# Editing a minibinder against a Nocardia ferredoxin

The target was a ferredoxin from Nocardia, possibly one domain of the protein, and the binder was an 88-residue helical minibinder.

Target sequence: MSEWELIVDREVCLGSGLCVGATKGVFELVDNRSRPTASQCSPDEAVMLAATSCPAGAIRIVEASVGRTIFPDEEG

Starting design: SLSDDEQAELMKKLAKSGTGPAARARKAAIKRGVSPEVAETTRRFAKWETVQNYKPGEDVDSIKISDELIDEMIRMARETVERRRRHR

Modelled complex:
């Protein structure tokens, strides 16, 4: 099972905090911007919910082993 | 207000609902002729607003968002999509 790399674009993030509330310690707000607490995590439905709920669209998820984008998938 | 667990459950329900406030805001945006990307972003802003104001026990599918607020969400969604495109 491949780990997920979590990337938050702080220039895009609006500081909504939805990702912090949706996950248990996976994201945190620092200076009104989200960031992952660790660069990788195991695949997790709560993390996907955070990414798909982000109003800014600031969260990307990449399959760490091969660099494949898990979210967003461009087709929408 | 909502605990983290309550918020997470609400977010899941809003993601799945085809008749809730997030879905209705997206539909309203589509009727105004916005791009699919702007419509989806509008849906996410409506989800955020709903989470901020949700009262435990409230029927999610009966929550209303005014036309004025939907207009504002569309404006914010357009700006957000533009910012995202500039940061690619």

The binder met the target with three helices. From helix 1, Q7 and M11 lay against a helical patch formed by target L18, G21, A22 and L49, while D5 made a salt bridge with target K24. From helix 3, R44, F45 and W48 surrounded target P55. From helix 4, T80, R83, R84 and H87 reached the loops carrying target E11, V12 and A56.

Every structure and binding effect described here was computed, not measured. Each mutant was compared with the parent sequence, meaning the best design up to that point.

## R84->H

For R84->H, the predicted binding verdict was strongly unfavorable. The arginine had rested against target V12 and G57 and hydrogen-bonded to the backbone of A56. The mutant could not be placed reliably on the target, perhaps because histidine is too short to make that bond.

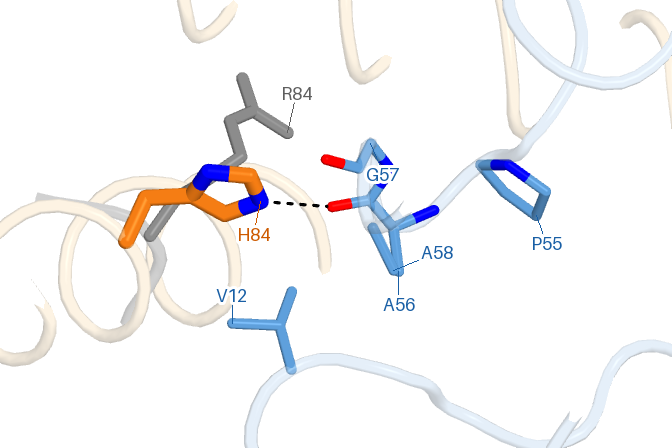
R84->H near target V12, A56 and G57, with the old side chain gray, the new one orange and target residues blue. In every panel, a dashed line is a polar contact in that particular model; only those that persist from model to model count as bonds in the text.

## K47->I

K47->I was predicted to bind far more tightly than the parent sequence. Lysine had hydrogen-bonded to target S53. Isoleucine only grazed S53 and L18, while binder A8 gained contact with target A22. These light contacts hardly explain the size of the gain, though a nonpolar residue may be easier to bury beside L18 than a charged one. The edit was carried forward.

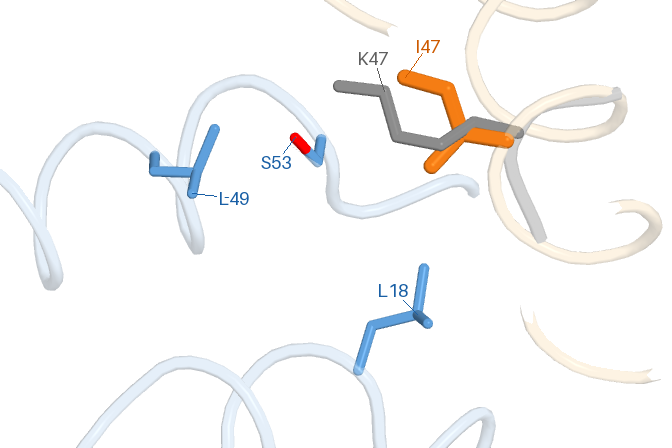
K47->I beside target L18, L49 and S53.

## T80->V

The modelled interface with T80->V was much worse than that of the parent sequence. Both threonine and valine sat against target A56, so the contacts leave the loss unexplained. The two are similar in shape, which suggests that the threonine hydroxyl mattered.

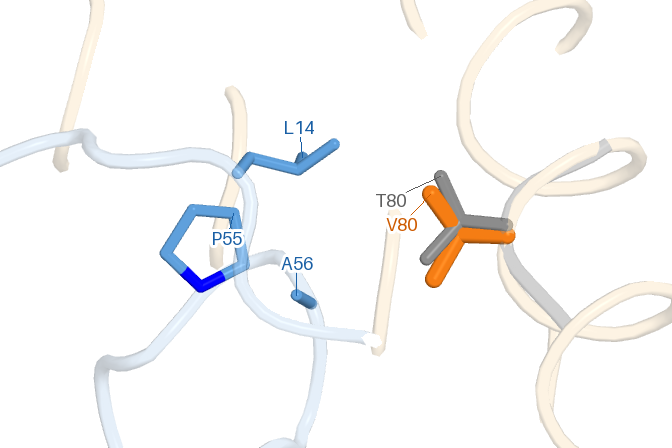
T80->V beside target L14, P55 and A56.

## R83->N

With R83->N, the computed effect on binding was unfavorable. In the parent sequence, the arginine hydrogen-bonded to the backbone of target V12. Asparagine merely brushed E11 and V12, probably lacking the reach to replace that bond.

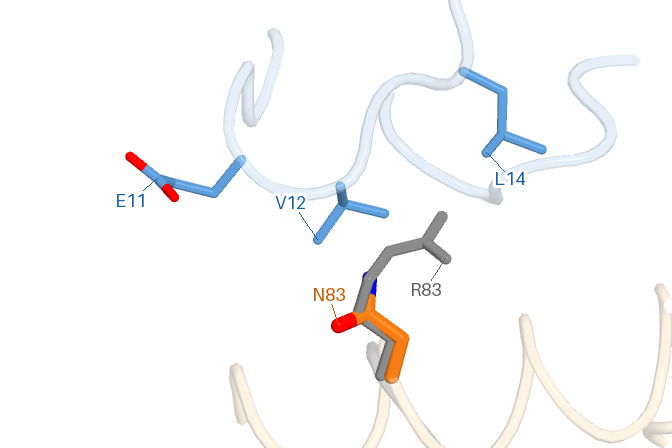
R83->N near target E11, V12 and L14.

## R44->K

R44->K was predicted to bind far more loosely. Arginine had hydrogen-bonded to the backbone at both target T52 and C54, whereas lysine held only T52. Binder R43 also lost its bond to T52, although binder K12 gained contact with target L49. Arginine's broad guanidinium group can bridge neighboring carbonyls, which lysine's single amine apparently could not do here.

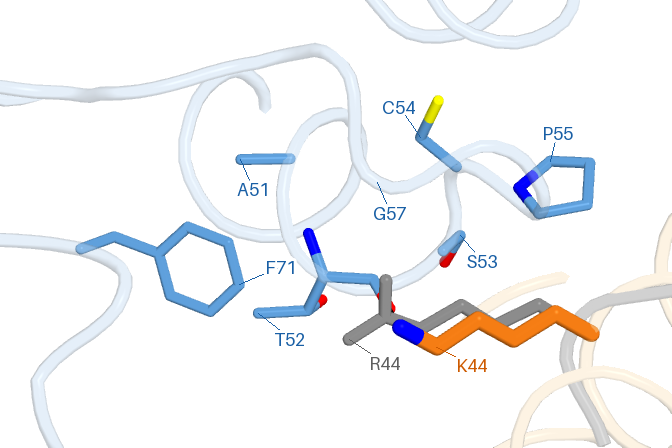
R44->K beside target T52, S53, C54 and P55.

## M11->Q

M11->Q gave a poorer predicted interface than the parent sequence. Methionine had touched target L18, A22 and L49, and glutamine kept only L18. Binder D4 lost contact with target G21 and binder Q7 lost a backbone bond to L18, while binder H87 gained a bond to target D9. A polar amide probably suited this hydrophobic patch poorly.

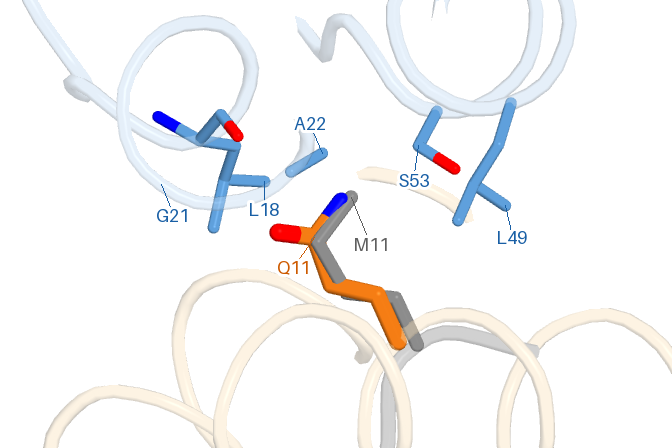
M11->Q facing target L18, A22 and L49.

## F45->M

The computed verdict on F45->M was heavily unfavorable. Phenylalanine had lain against target L14 and P55, and with methionine no dependable binding position emerged. Hydrophobicity alone seemed insufficient, possibly because a flat, rigid ring fits against proline better than a flexible chain does.

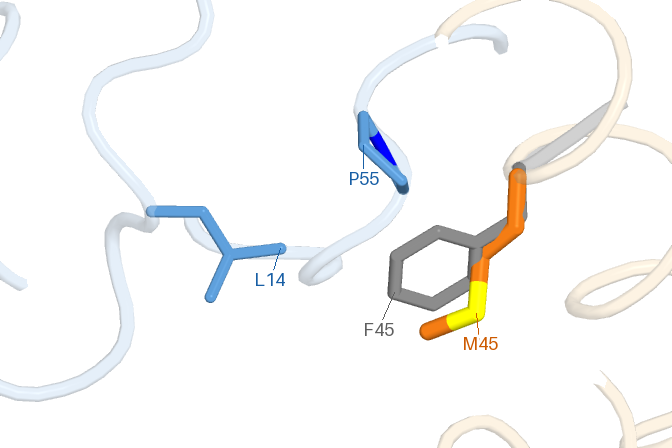
F45->M near target L14 and P55.

## R83->E

R83->E was expected to loosen binding. The bond to the backbone of target V12 disappeared, and glutamate made no lasting contact. A carboxylate cannot donate a hydrogen bond to a carbonyl, and it may also have been repelled by target E11.

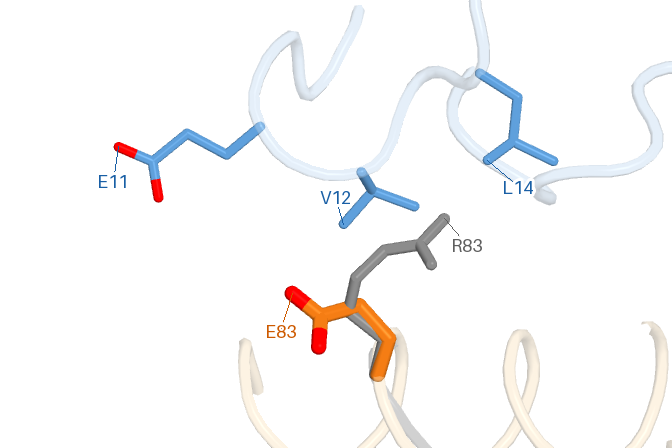
R83->E near target E11, V12 and L14.

## R83->K

With R83->K, the modelled interface was about as good as that of the parent sequence. Lysine bonded to the backbone of target E11 in place of V12, and binder H87 gained a bond to target D9. Taken with the asparagine and glutamate mutants, this suggested a preference for a long, positively charged donor. Arginine was retained.

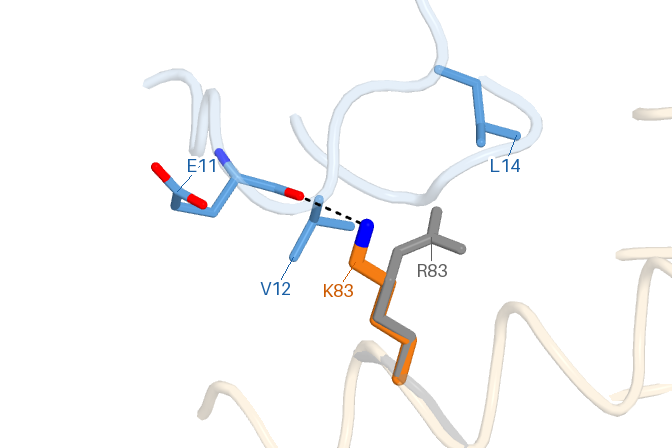
R83->K near target E11, V12 and L14.

## R44->Y

For R44->Y, the binding prediction was sharply unfavorable. Arginine had run along target T52 to P55, and the tyrosine mutant had no well-defined position on the target. Like lysine, tyrosine probably could not reproduce the guanidinium's grip on the backbone.

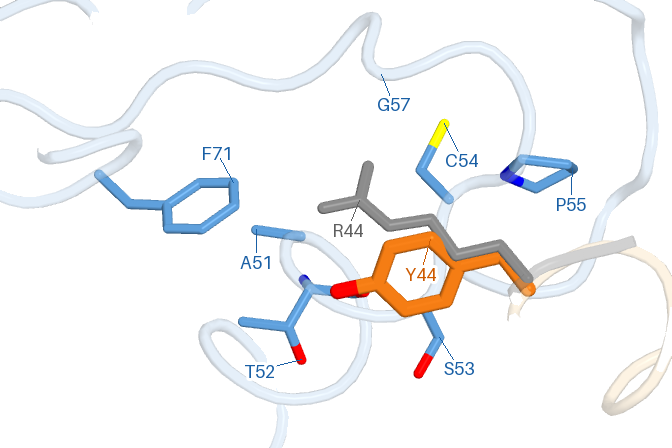
R44->Y, laid onto the parent sequence's pose, near target T52, S53, C54 and P55.

## Q7->M

Q7->M was predicted to bind more tightly. Glutamine had touched target G21 and hydrogen-bonded to the backbone of L18. Methionine kept only the G21 contact, which binder D4 lost. The contacts do not account for the gain, but glycine leaves the helix surface open, and a nonpolar chain may cover it at a lower desolvation cost. This edit joined K47->I in the parent sequence.

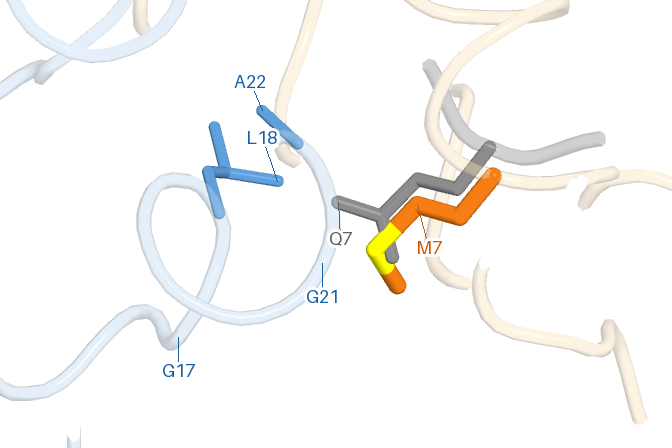
Q7->M beside target L18, G21 and A22.

## H87->K

H87->K yielded a worse computed interface. Histidine had rested on target E11 and V12. Lysine kept V12 and formed a salt bridge with target D9, but left E11. A salt bridge near solvent often contributes little, and this one apparently did not make up for the ring's fit.

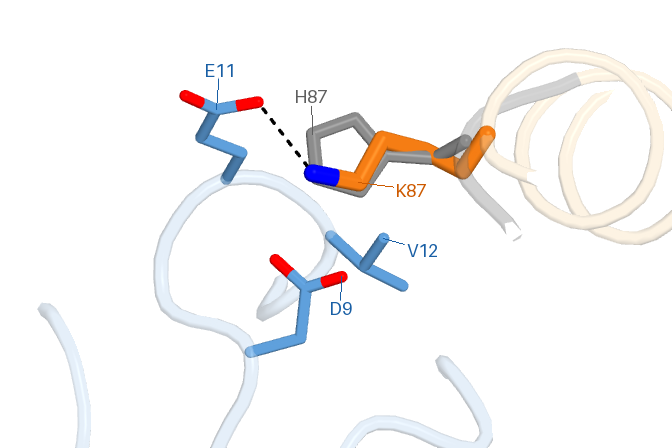
H87->K near target D9, E11 and V12.

## I47->L

The predicted verdict on I47->L was neutral. Leucine settled more fully against target L18 and S53 than isoleucine had, but binder W48 lost contact with target L14. Either aliphatic side chain seemed acceptable, and isoleucine stayed.

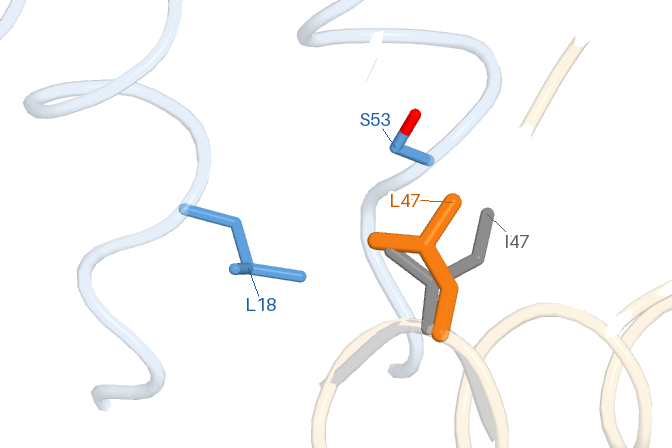
I47->L beside target L18 and S53.

## M11->I

M11->I was expected to tighten binding. In this parent sequence, methionine touched target L18 and A22, and isoleucine added G21. Binder A8 gained a backbone-to-backbone hydrogen bond with G21, and binder K12 and A15 met target L49. The more compact hydrophobic residue may have let helix 1 sit closer. The edit was kept.

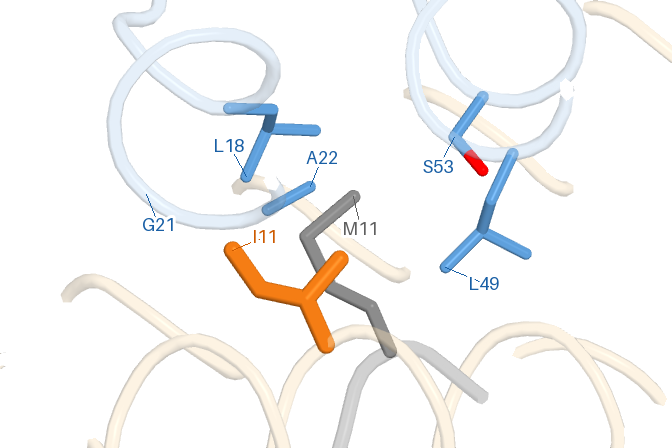
M11->I facing target L18, G21, A22 and L49.

## I11->T

The modelled interface with I11->T was far worse than that of the parent sequence. Isoleucine had fitted against target L18, G21 and A22, whereas threonine only skimmed L18, A22 and L49. Both are beta-branched, so branching was not enough. Together with the glutamine mutant, this pointed to a need for nonpolar bulk.

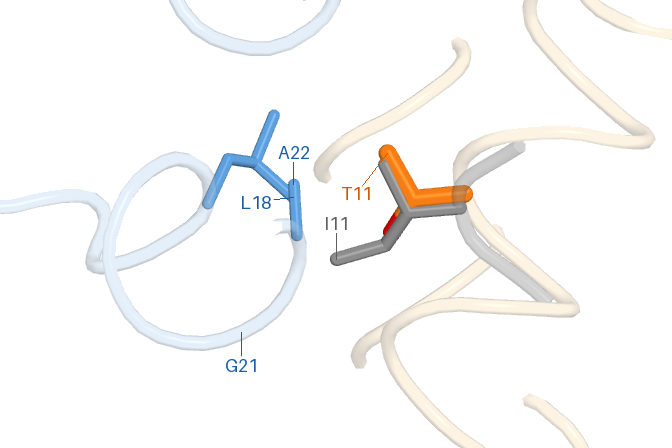
I11->T facing target L18, G21 and A22.

## W48->T

For W48->T, the computed effect was strongly unfavorable. Tryptophan had spanned target L14, S16, L18 and P55. Threonine lost L14 and scarcely reached the others, and binder R43 lost its bond to the backbone of target T52. The small side chain probably left a gap in the middle of the interface.

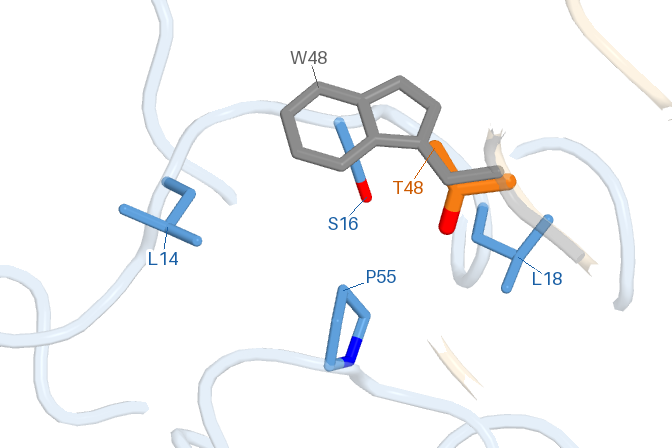
W48->T among target L14, S16, L18 and P55.

## T80->W

T80->W was predicted to bind much more loosely. Threonine had touched only target A56, while tryptophan added V12, L14 and a bond to the A56 backbone. However, binder R84 left target A56 and G57 for V12, and binder R44 lost its packing against target T52. The large ring seemed to disturb both arginines. Since valine also fared badly, both small size and a hydroxyl may matter here.

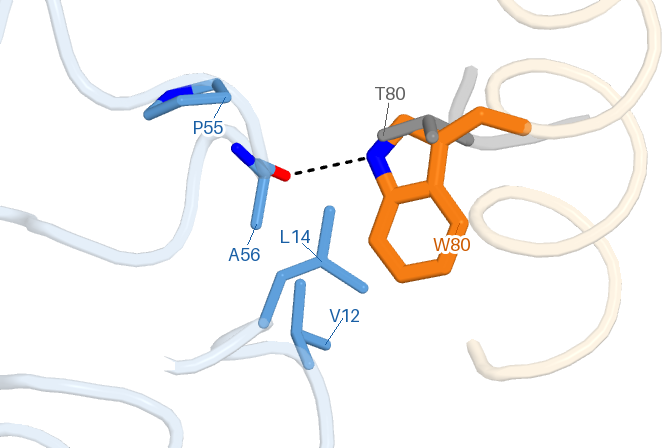
T80->W among target V12, L14, P55 and A56.

## The final design

The best design carried Q7->M, M11->I and K47->I. It was predicted to bind far better than the starting design, with a confidently modelled interface.

Final sequence: SLSDDEMAELIKKLAKSGTGPAARARKAAIKRGVSPEVAETTRRFAIWETVQNYKPGEDVDSIKISDELIDEMIRMARETVERRRRHR

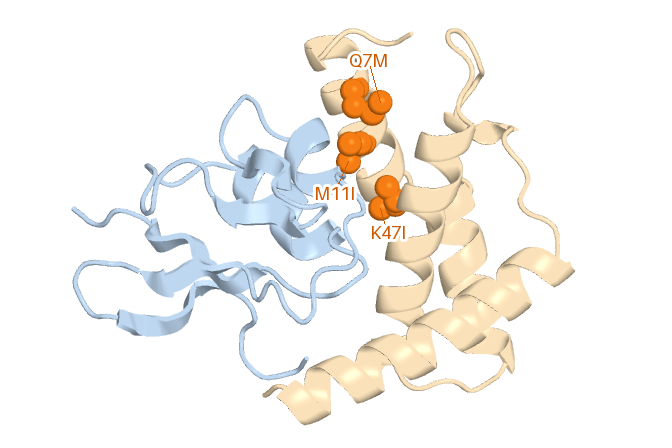
The final complex, with the target pale blue, the binder pale orange and the side chains that differ from the start as orange spheres.

## What this target wants from a binder

Around target L18, G21 and A22, the predictions favored nonpolar binder side chains: methionine at 7, isoleucine at 11, and isoleucine or leucine at 47. Around target L14 and P55, they favored the aromatic rings of binder F45 and W48.

The target's exposed loop backbone was best served in the models by long, positively charged donors: binder R44 for target T52 and C54, binder R84 for target A56, and arginine or lysine at binder 83 for target E11 or V12. Nearby, threonine was preferred at binder 80 and histidine at 87.

The predictions argued against polar residues at binder 11, lysine at 47, loss of either aromatic ring, replacement of R44 or R84, a short or acidic residue at 83, and valine or tryptophan at 80. Extra contacts from an edited residue did not by themselves improve predicted binding, so its neighbors' contacts deserved equal attention.